Target sequence: MTPLSSSSQTSSSSSSASADVRLEAGHYGRTVIARLKPNEDIVEALERLCGQYGIGRAVVRSAVGSLIDGHLASGAGAASTVQVVKGPGVEIVGLFGEVSGVPVDGRALGASGLTAILSGTDSQVFAGRVVRGMNLSFITVEVTLQEWIPDAAGLAKDI

Starting binder sequence: NKQVEYFLDRLEESNADIDDEDSYSGEAKSLLEAYVEGMLDGDDPEEREAEKKAYRAEFLAMAKAELAAR

A model of the two together, with the target as the first chain:
Amino acid sequence: MTPLSSSSQTSSSSSSASADVRLEAGHYGRTVIARLKPNEDIVEALERLCGQYGIGRAVVRSAVGSLIDGHLASGAGAASTVQVVKGPGVEIVGLFGEVSGVPVDGRALGASGLTAILSGTDSQVFAGRVVRGMNLSFITVEVTLQEWIPDAAGLAKDI
Amino acid sequence: NKQVEYFLDRLEESNADIDDEDSYSGEAKSLLEAYVEGMLDGDDPEEREAEKKAYRAEFLAMAKAELAAR
């Protein structure tokens, strides 16, 4: 133990700790509005804009606009499938998730994750994960982002 | 440029002449107009009209370059 090592029994009963609810405290920082011009991929453009403005992580608060075509993924891993929502002029009904402005190996793979609700030109509604590189703005897409600033360990000015 | 590719596909489908805008289908015109409208930044009418002309020419130049590369 040290009490920790000797508290293996505690770890067995700490299914709540093994549930590993990863609490992350923090606050929201800047709110920004991005206007994506025609033919910009919504995932990549938002990541680029966040990186340019020093926004490490942001949540999508709203989006207004349309896509040339919509490409939405569903399922996991090898069972994943892509629904094509034929355009042009696929309306964005909702856009949700997080955008990372910190590139990993030249793209923020695995850090950004967006889901969308899209309305096709025939008024059918589709939902799923936004496929990177395959969801380009038709006229414009205006996205409101809010920076998420997690607390840093040991950063407590009031102590 | 995917919007240019869509535009060219519509011209091909309707057997339109890229140099004759009167030959464009409604969908081809819509793609061109969507690009131009989305690119505008100007606030006053004169500035917007100048921008419209410039972006229209830009889009068609990109389309002609893409067509020549095919």

The target is a PPC domain-containing protein from Pseudomonadota, and the binder is a 70-residue helical minibinder. The site consists mainly of target loops, which supply Lys37, Pro38, Asn39, Ile68, Asp69, Pro88 and Leu136 to Ile139, with Arg35 and Thr140 on strands. At the start, binder helix 1 lies against target Asn39, Ile68 and Asp69, helix 2 covers target Pro38, Pro88, Phe138 and Ile139, and the following loop meets target Arg35 and Lys37.

All structures and binding outcomes here are predictions, with no experimental measurements behind them. Each mutant is made from, and compared with, the parent sequence, meaning the best design up to that point.

## Mutant 1

A34I, in helix 2, has a negative predicted effect. Binder Ala34 rests against target Phe138 and Ile139, and with isoleucine there the complex cannot be modelled reliably. The branched side chain may be too bulky for this spot, so alanine stays.

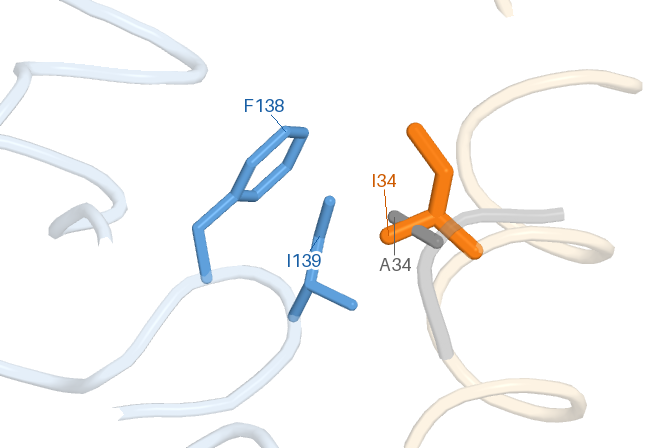
The A34I swap beside target Phe138 and Ile139, with the old side chain in gray, the new one in orange and target residues in blue. These views use one predicted model apiece and draw its polar contacts as dashes; some don't hold up in repeat predictions, and the text doesn't count them.

## Mutant 2

For G38I, the predicted effect is strongly negative. Binder Gly38, near the end of helix 2, makes a backbone hydrogen bond to target Arg35, whereas the mutant has no dependable placement on the target. Glycine, which is retained, probably allows a closer approach than a large side chain would.

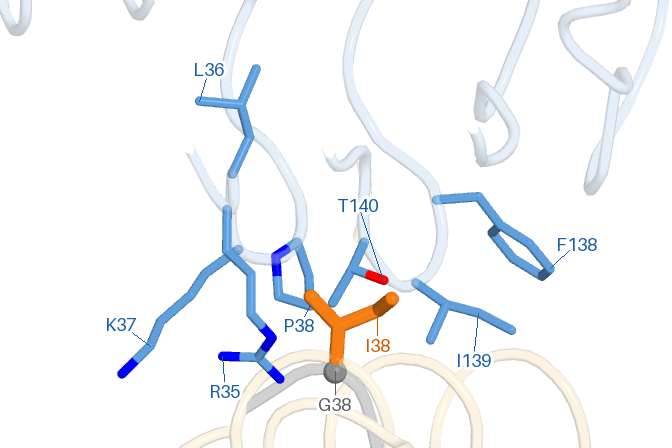
G38I overlaid on the parent pose, among target Arg35, Lys37, Pro38, Ile139 and Thr140.

## Mutant 3

The predicted effect of N1H+Q3M is positive. At the binder's N-terminus, Asn1 only grazes target Asn39, while His1 lies against it and forms a hydrogen bond. In helix 1, Met3 keeps the backbone hydrogen bond to target Asn39 and the contact with target Ile68 that Gln3 makes, and also reaches target Pro38 and Phe138.

A flexible, nonpolar methionine plausibly suits this hydrophobic patch better than an amide, although this mutant cannot divide the credit between the swaps. Both enter the parent sequence.

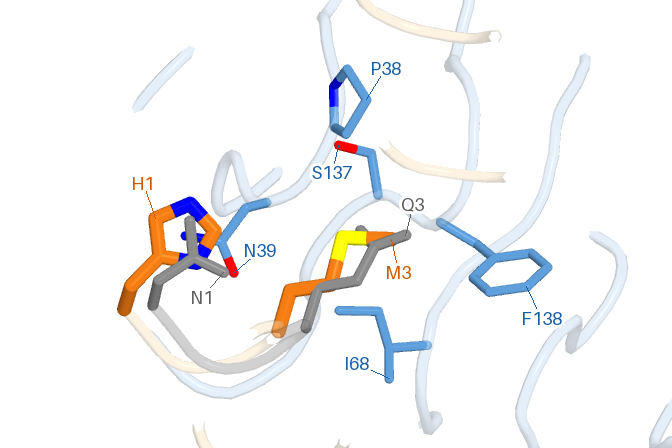
N1H+Q3M with target Pro38, Asn39, Ile68 and Phe138.

## Mutant 4

H1Q gives a negative predicted effect and is dropped. Binder Gln1 still touches target Asn39 but lacks the hydrogen bond made by His1. The side chain also changes in shape and polarity, so the missing bond need not be the cause.

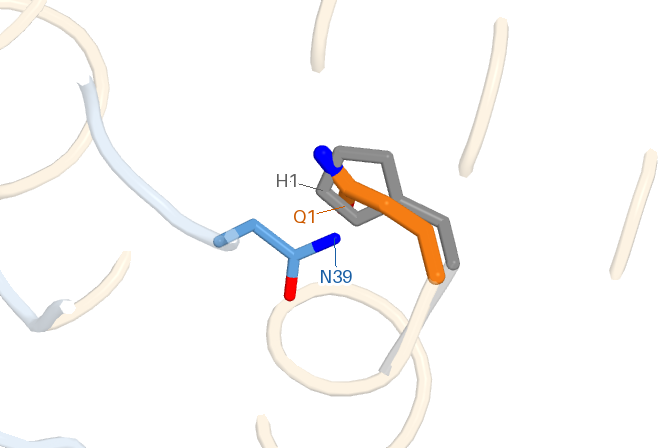
H1Q next to target Asn39.

## Mutant 5

With Y35L, in helix 2, the predicted effect is negative. Binder Leu35 keeps the tyrosine's contact with target Pro38 and adds target Ile139. Elsewhere, binder Lys2 gains target Ile68, binder Tyr6 gains target Pro88, and binder Arg10 is no longer near the like charge of target Lys86.

However, binder Met3 loses target Pro38 and binder Ala34 loses target Phe138. The aromatic ring may help seat both helices on the hydrophobic patch, and Tyr35 is kept.

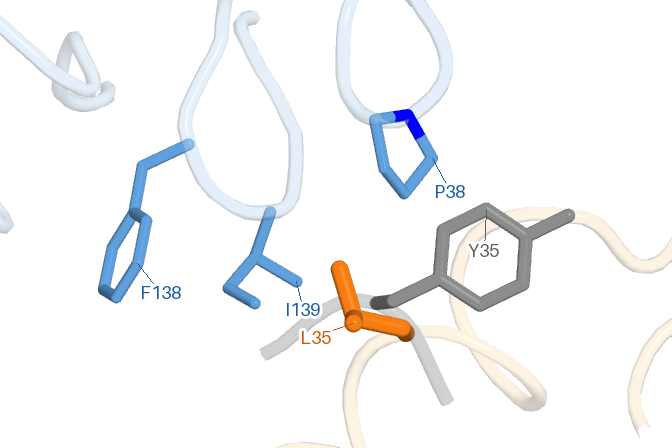
Y35L with target Pro38, Phe138 and Ile139.

## Mutant 6

Y6K, in helix 1, has a positive predicted effect. Binder Tyr6 contacts target Ile68 and Asp69 and hydrogen-bonds to the latter. Lys6 still leans on Ile68 but forms a salt bridge with Asp69, and the close approach of binder Arg10 to target Lys86, both positively charged, disappears.

Lysine seems well matched here, offering a hydrocarbon stem to the isoleucine and a charged tip to the carboxylate. The swap is carried forward.

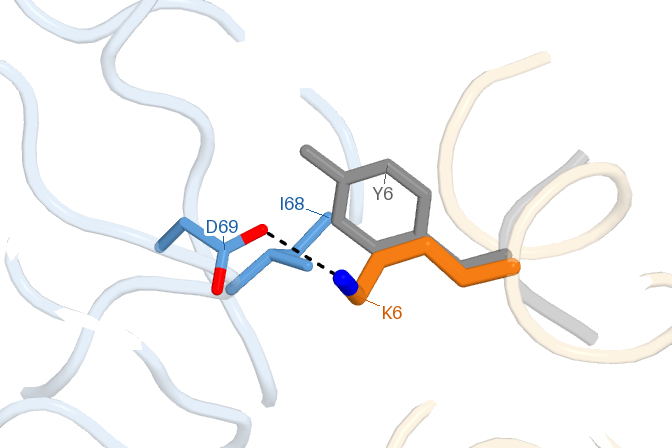
Y6K beside target Ile68 and Asp69.

## Mutant 7

M3K+K53E is strongly negative in its predicted effect, and neither swap is kept. Binder Lys3 holds on to target Asn39 but gives up methionine's contacts with target Pro38, Ile68 and Phe138. Binder Lys2 also loses its backbone hydrogen bond to that asparagine.

Binder position 53, in helix 3, has no lasting target contact with either side chain. A charge at the hydrophobic patch is the likelier cause, but the swaps are not tested separately.

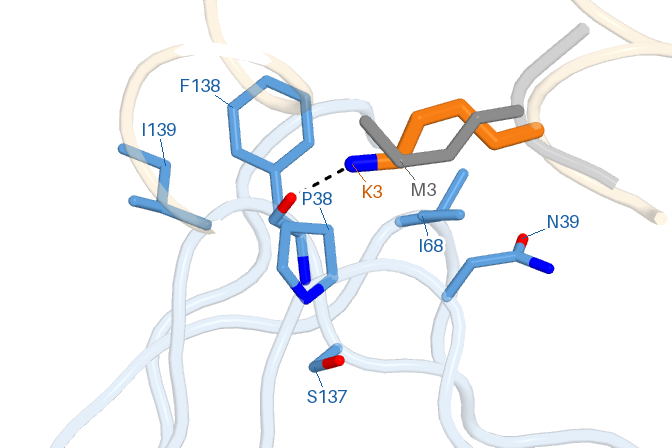
The M3K swap among target Pro38, Asn39, Ile68 and Phe138.

## Mutant 8

G38Q produces a large negative predicted effect and is discarded. In the parent sequence, binder Gly38 lightly brushes target Arg35, Lys37, Pro38, Ile139 and Thr140, and with glutamine no reliable complex emerges. A polar side chain thus fares much as nonpolar isoleucine does, which suggests a lack of room.

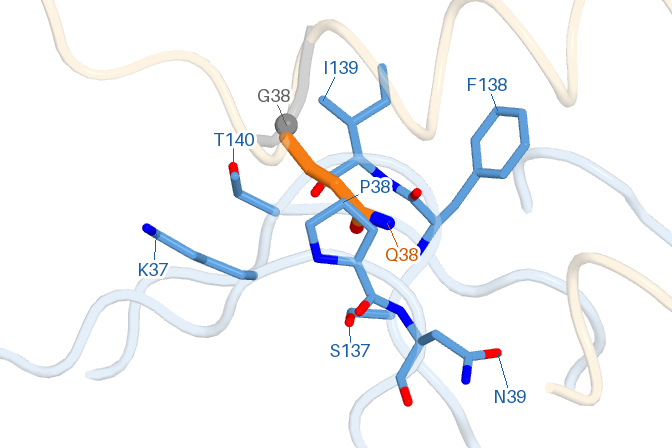
G38Q superimposed on the parent pose, near target Lys37, Pro38, Ile139 and Thr140.

## Mutant 9

The predicted effect of E5D is essentially neutral. Neither Glu5 nor Asp5, in binder helix 1, engages the target consistently, and the charge is conserved. The parent sequence keeps glutamate.

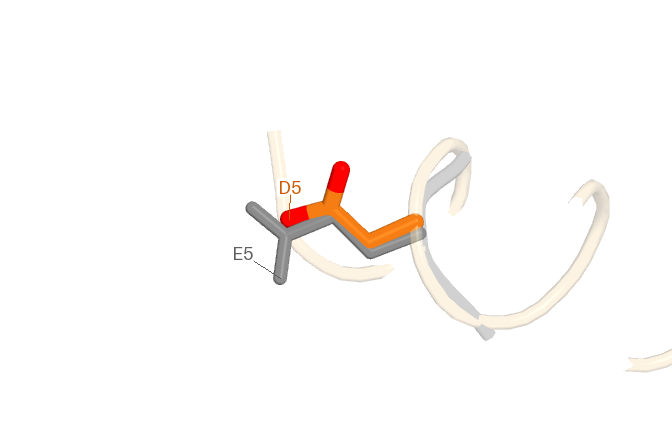
E5D, with no target residue close enough to be drawn.

## Mutant 10

Together, H1Q+S30I have a negative predicted effect. Binder Gln1 again touches target Asn39 without histidine's hydrogen bond. In helix 2, Ile30 settles against target Phe138, which Ser30 scarcely reaches. Because H1Q alone is also negative, the contribution of S30I is unclear, except that it does not rescue the pair. Neither is adopted.

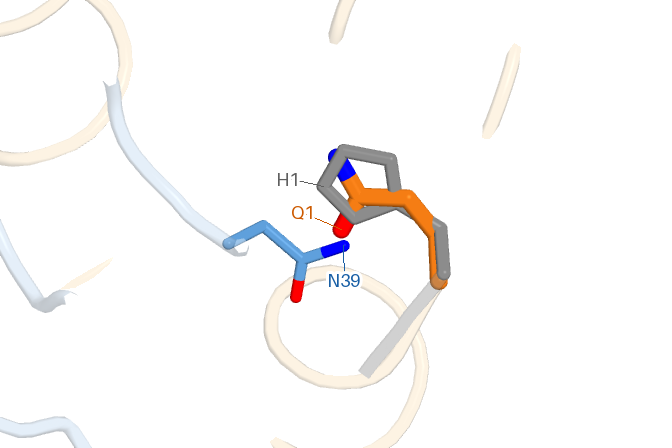
The H1Q swap of this pair, beside target Asn39.

## Mutant 11

M3Q, a return to the starting residue, has a strongly negative predicted effect. Binder Gln3 retains only target Phe138 from methionine's contacts, losing target Pro38, Asn39 and Ile68, and binder His1 loses its hydrogen bond to Asn39. New contacts from binder Leu31 to target Pro88 and from binder Ala34 to target Ile139 do not compensate.

This single swap shows that Met3 matters in the present background, probably through its nonpolar packing, and it remains in place.

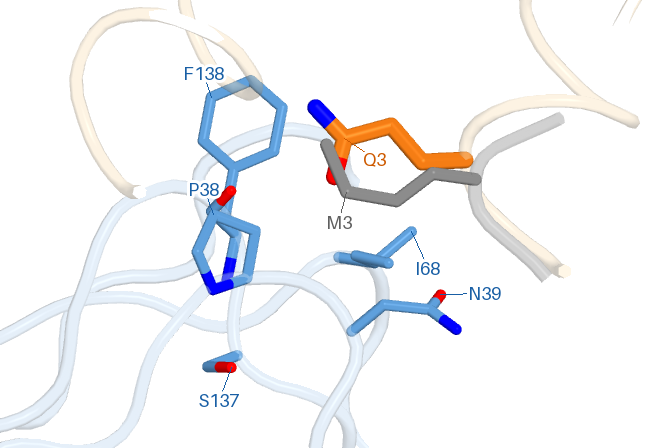
M3Q with target Pro38, Asn39, Ile68 and Phe138.

## Mutant 12

For H1M, the predicted effect is about neutral, and His1 stays. Binder Met1 lies against target Asn39 without the hydrogen bond, just as glutamine does. That bond therefore appears dispensable, and the contacts do not explain why methionine is tolerated when glutamine is not.

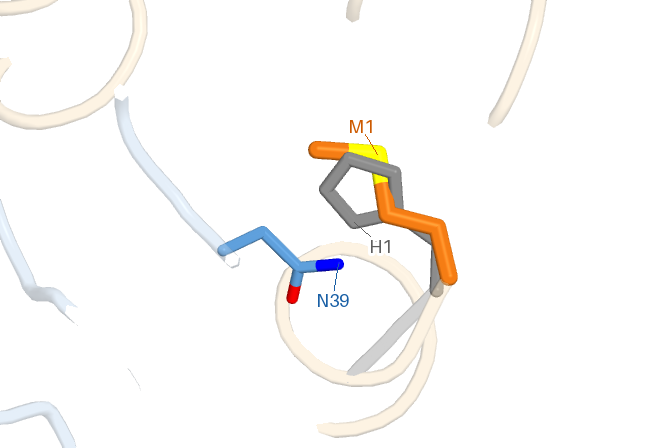
H1M next to target Asn39.

## Mutant 13

The charge reversal E37R, in helix 2, has a negative predicted effect. Both side chains rest on target Ile139, but in the mutant, binder Asp41 loses its salt bridge to target Lys37. Added positive charge may be unwelcome near target Arg35 and Lys37, and the parent sequence is unchanged.

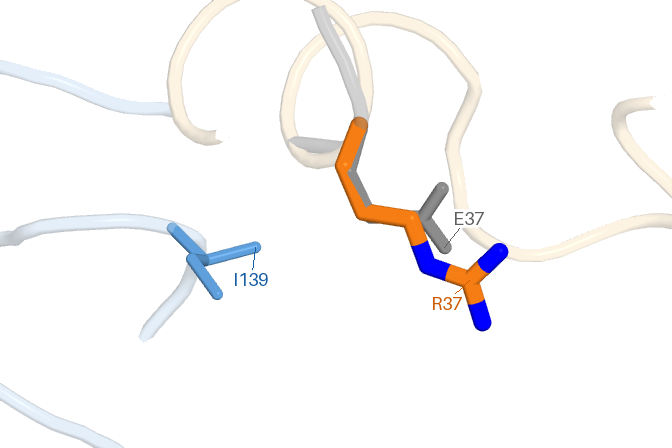
E37R beside target Ile139.

## Mutant 14

K6Y+E66L yields a negative predicted effect and is set aside. Binder Tyr6 keeps the contact with target Ile68 but forfeits the salt bridge to target Asp69, and binder Arg10 again sits near target Lys86. Binder position 66, in helix 3, makes no persistent contact before or after. The result fits a reversal of the gain from Y6K, though E66L may also contribute.

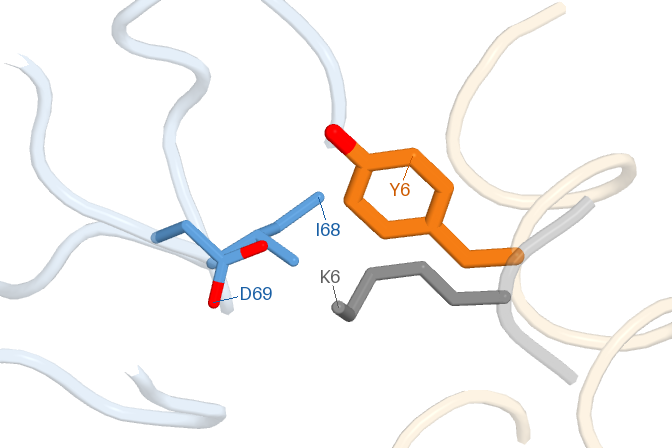
The K6Y swap with target Ile68 and Asp69.

## Mutant 15

The predicted effect of E27Y+A34I, both in helix 2, is strongly negative. Binder Tyr27 touches target Pro88, as Glu27 does. Binder Ile34 contacts target Phe138 and Ile139, where Ala34 in this parent touches only Phe138, while binder Glu37 loses its hold on Ile139.

Crowding at position 34 would fit both mutants containing A34I, but the share due to E27Y is unknown. Both swaps are dropped.

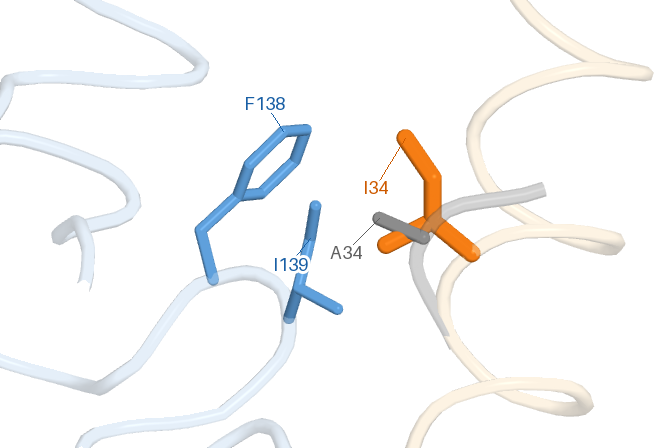
The A34I swap of this pair, against target Phe138 and Ile139.

## Mutant 16

L31Y, in helix 2, gives a positive predicted effect. Binder Leu31 only skims target Pro88 and Phe138, whereas Tyr31 packs against both. Binder Ala34 gains target Ile139, while binder His1 loses its hydrogen bond to target Asn39.

Aromatic rings often pair well with proline and phenylalanine, and the longer tyrosine probably fills space that leucine leaves open. Tyr31 joins the parent sequence.

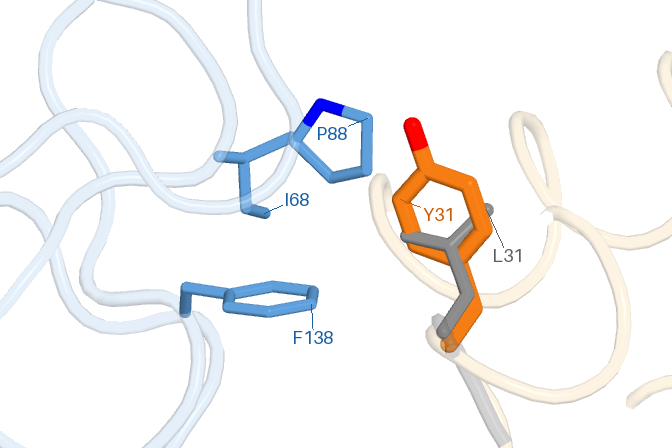
L31Y among target Ile68, Pro88 and Phe138.

## Mutant 17

With Y31E, the predicted effect is strongly negative. The binder gives up the ring that lies on target Pro88 and Phe138, and it can no longer be placed with confidence. A carboxylate is presumably costly to bury against these nonpolar residues, so tyrosine stays.

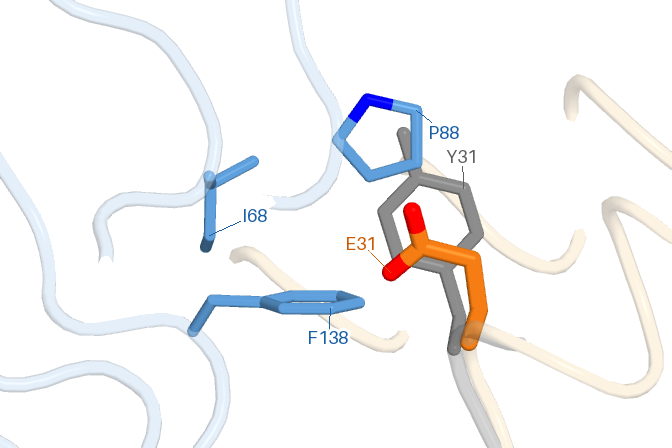
Y31E overlaid on the parent pose, with target Ile68, Pro88 and Phe138.

## Mutant 18

K2Q+M3W has a large negative predicted effect and is not kept. In the parent sequence, both binder residues make backbone hydrogen bonds to target Asn39. Lys2 also lies on target Ile68 and Leu136, and Met3 on target Pro38, Ile68 and Phe138. The mutant gives no trustworthy pose. Tryptophan may be too large and rigid for methionine's place, but the loss of Lys2 could matter too.

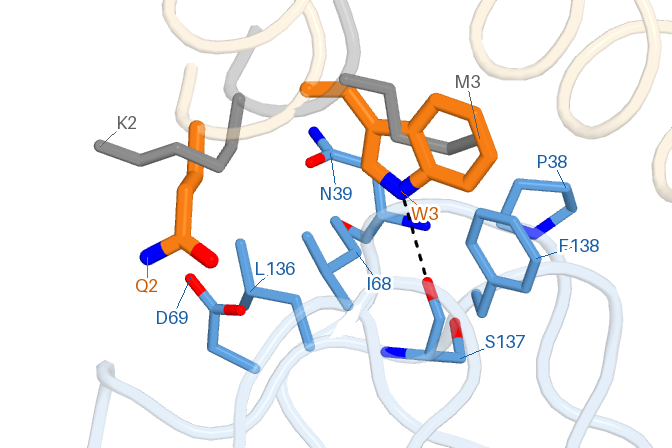
K2Q+M3W near target Pro38, Asn39, Ile68, Leu136 and Phe138.

## Mutant 19

G38Q, now made alongside binder Tyr31, again has a strongly negative predicted effect. Binder Gly38 hydrogen-bonds through its backbone to target Arg35, and the glutamine mutant has no reliable binding mode. Better packing elsewhere on helix 2 apparently does not relieve the restriction, and glycine is retained.

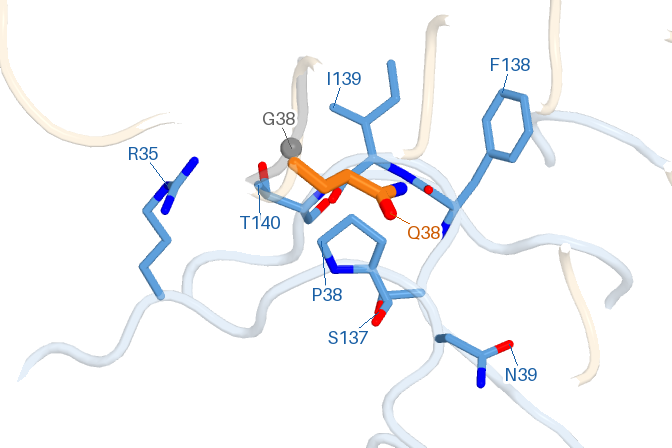
G38Q laid over the parent pose, among target Arg35, Pro38, Ile139 and Thr140.

## Final design

Best sequence overall: HKMVEKFLDRLEESNADIDDEDSYSGEAKSYLEAYVEGMLDGDDPEEREAEKKAYRAEFLAMAKAELAAR

This design carries N1H+Q3M+Y6K+L31Y. Relative to the start, the combined predicted effect is strongly positive, and the interface is modelled with confidence.

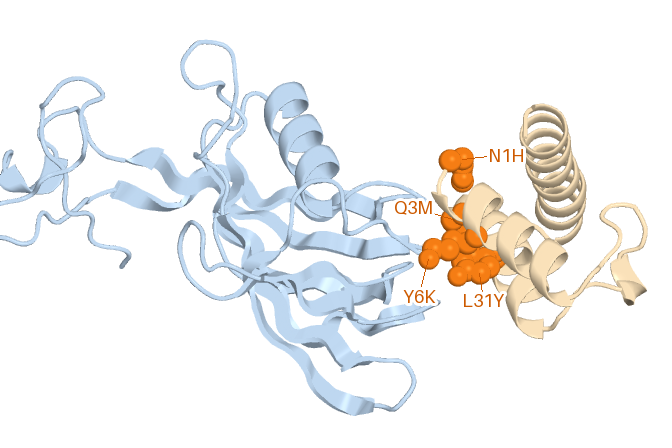
The whole final complex, with the target in pale blue, the binder in pale orange and side chains that differ from the start as orange spheres.

## What the target favors

The predictions favor a binder that covers the target's nonpolar loop residues and complements the nearby charges. On helix 1, this means a flexible hydrophobic methionine at position 3, against target Pro38, Ile68 and Phe138, and a lysine at position 6 to pair with target Asp69. Backbone hydrogen bonds tie binder positions 2 and 3 to target Asn39, while position 1 does about equally well with histidine or methionine and less well with glutamine.

On helix 2, the predictions prefer tyrosine at position 31, over target Pro88 and Phe138, and at position 35, over target Pro38. Small residues are favored where this helix seems to run closest, with alanine at 34 and especially glycine at 38. Binder Glu37 rests on target Ile139, binder Met39 lies on target Lys37 and Pro38, and the next loop holds target Arg35 through a backbone hydrogen bond from binder Leu40, with binder Asp41 bridging to both Arg35 and Lys37.

The changes to avoid, on these predictions, are added bulk at binder positions 34 and 38, polar or charged replacements for Met3, an acid at 31 and a positive charge at 37. An extra contact is not enough to improve predicted binding, since several mutants gain one and still fall behind the parent sequence.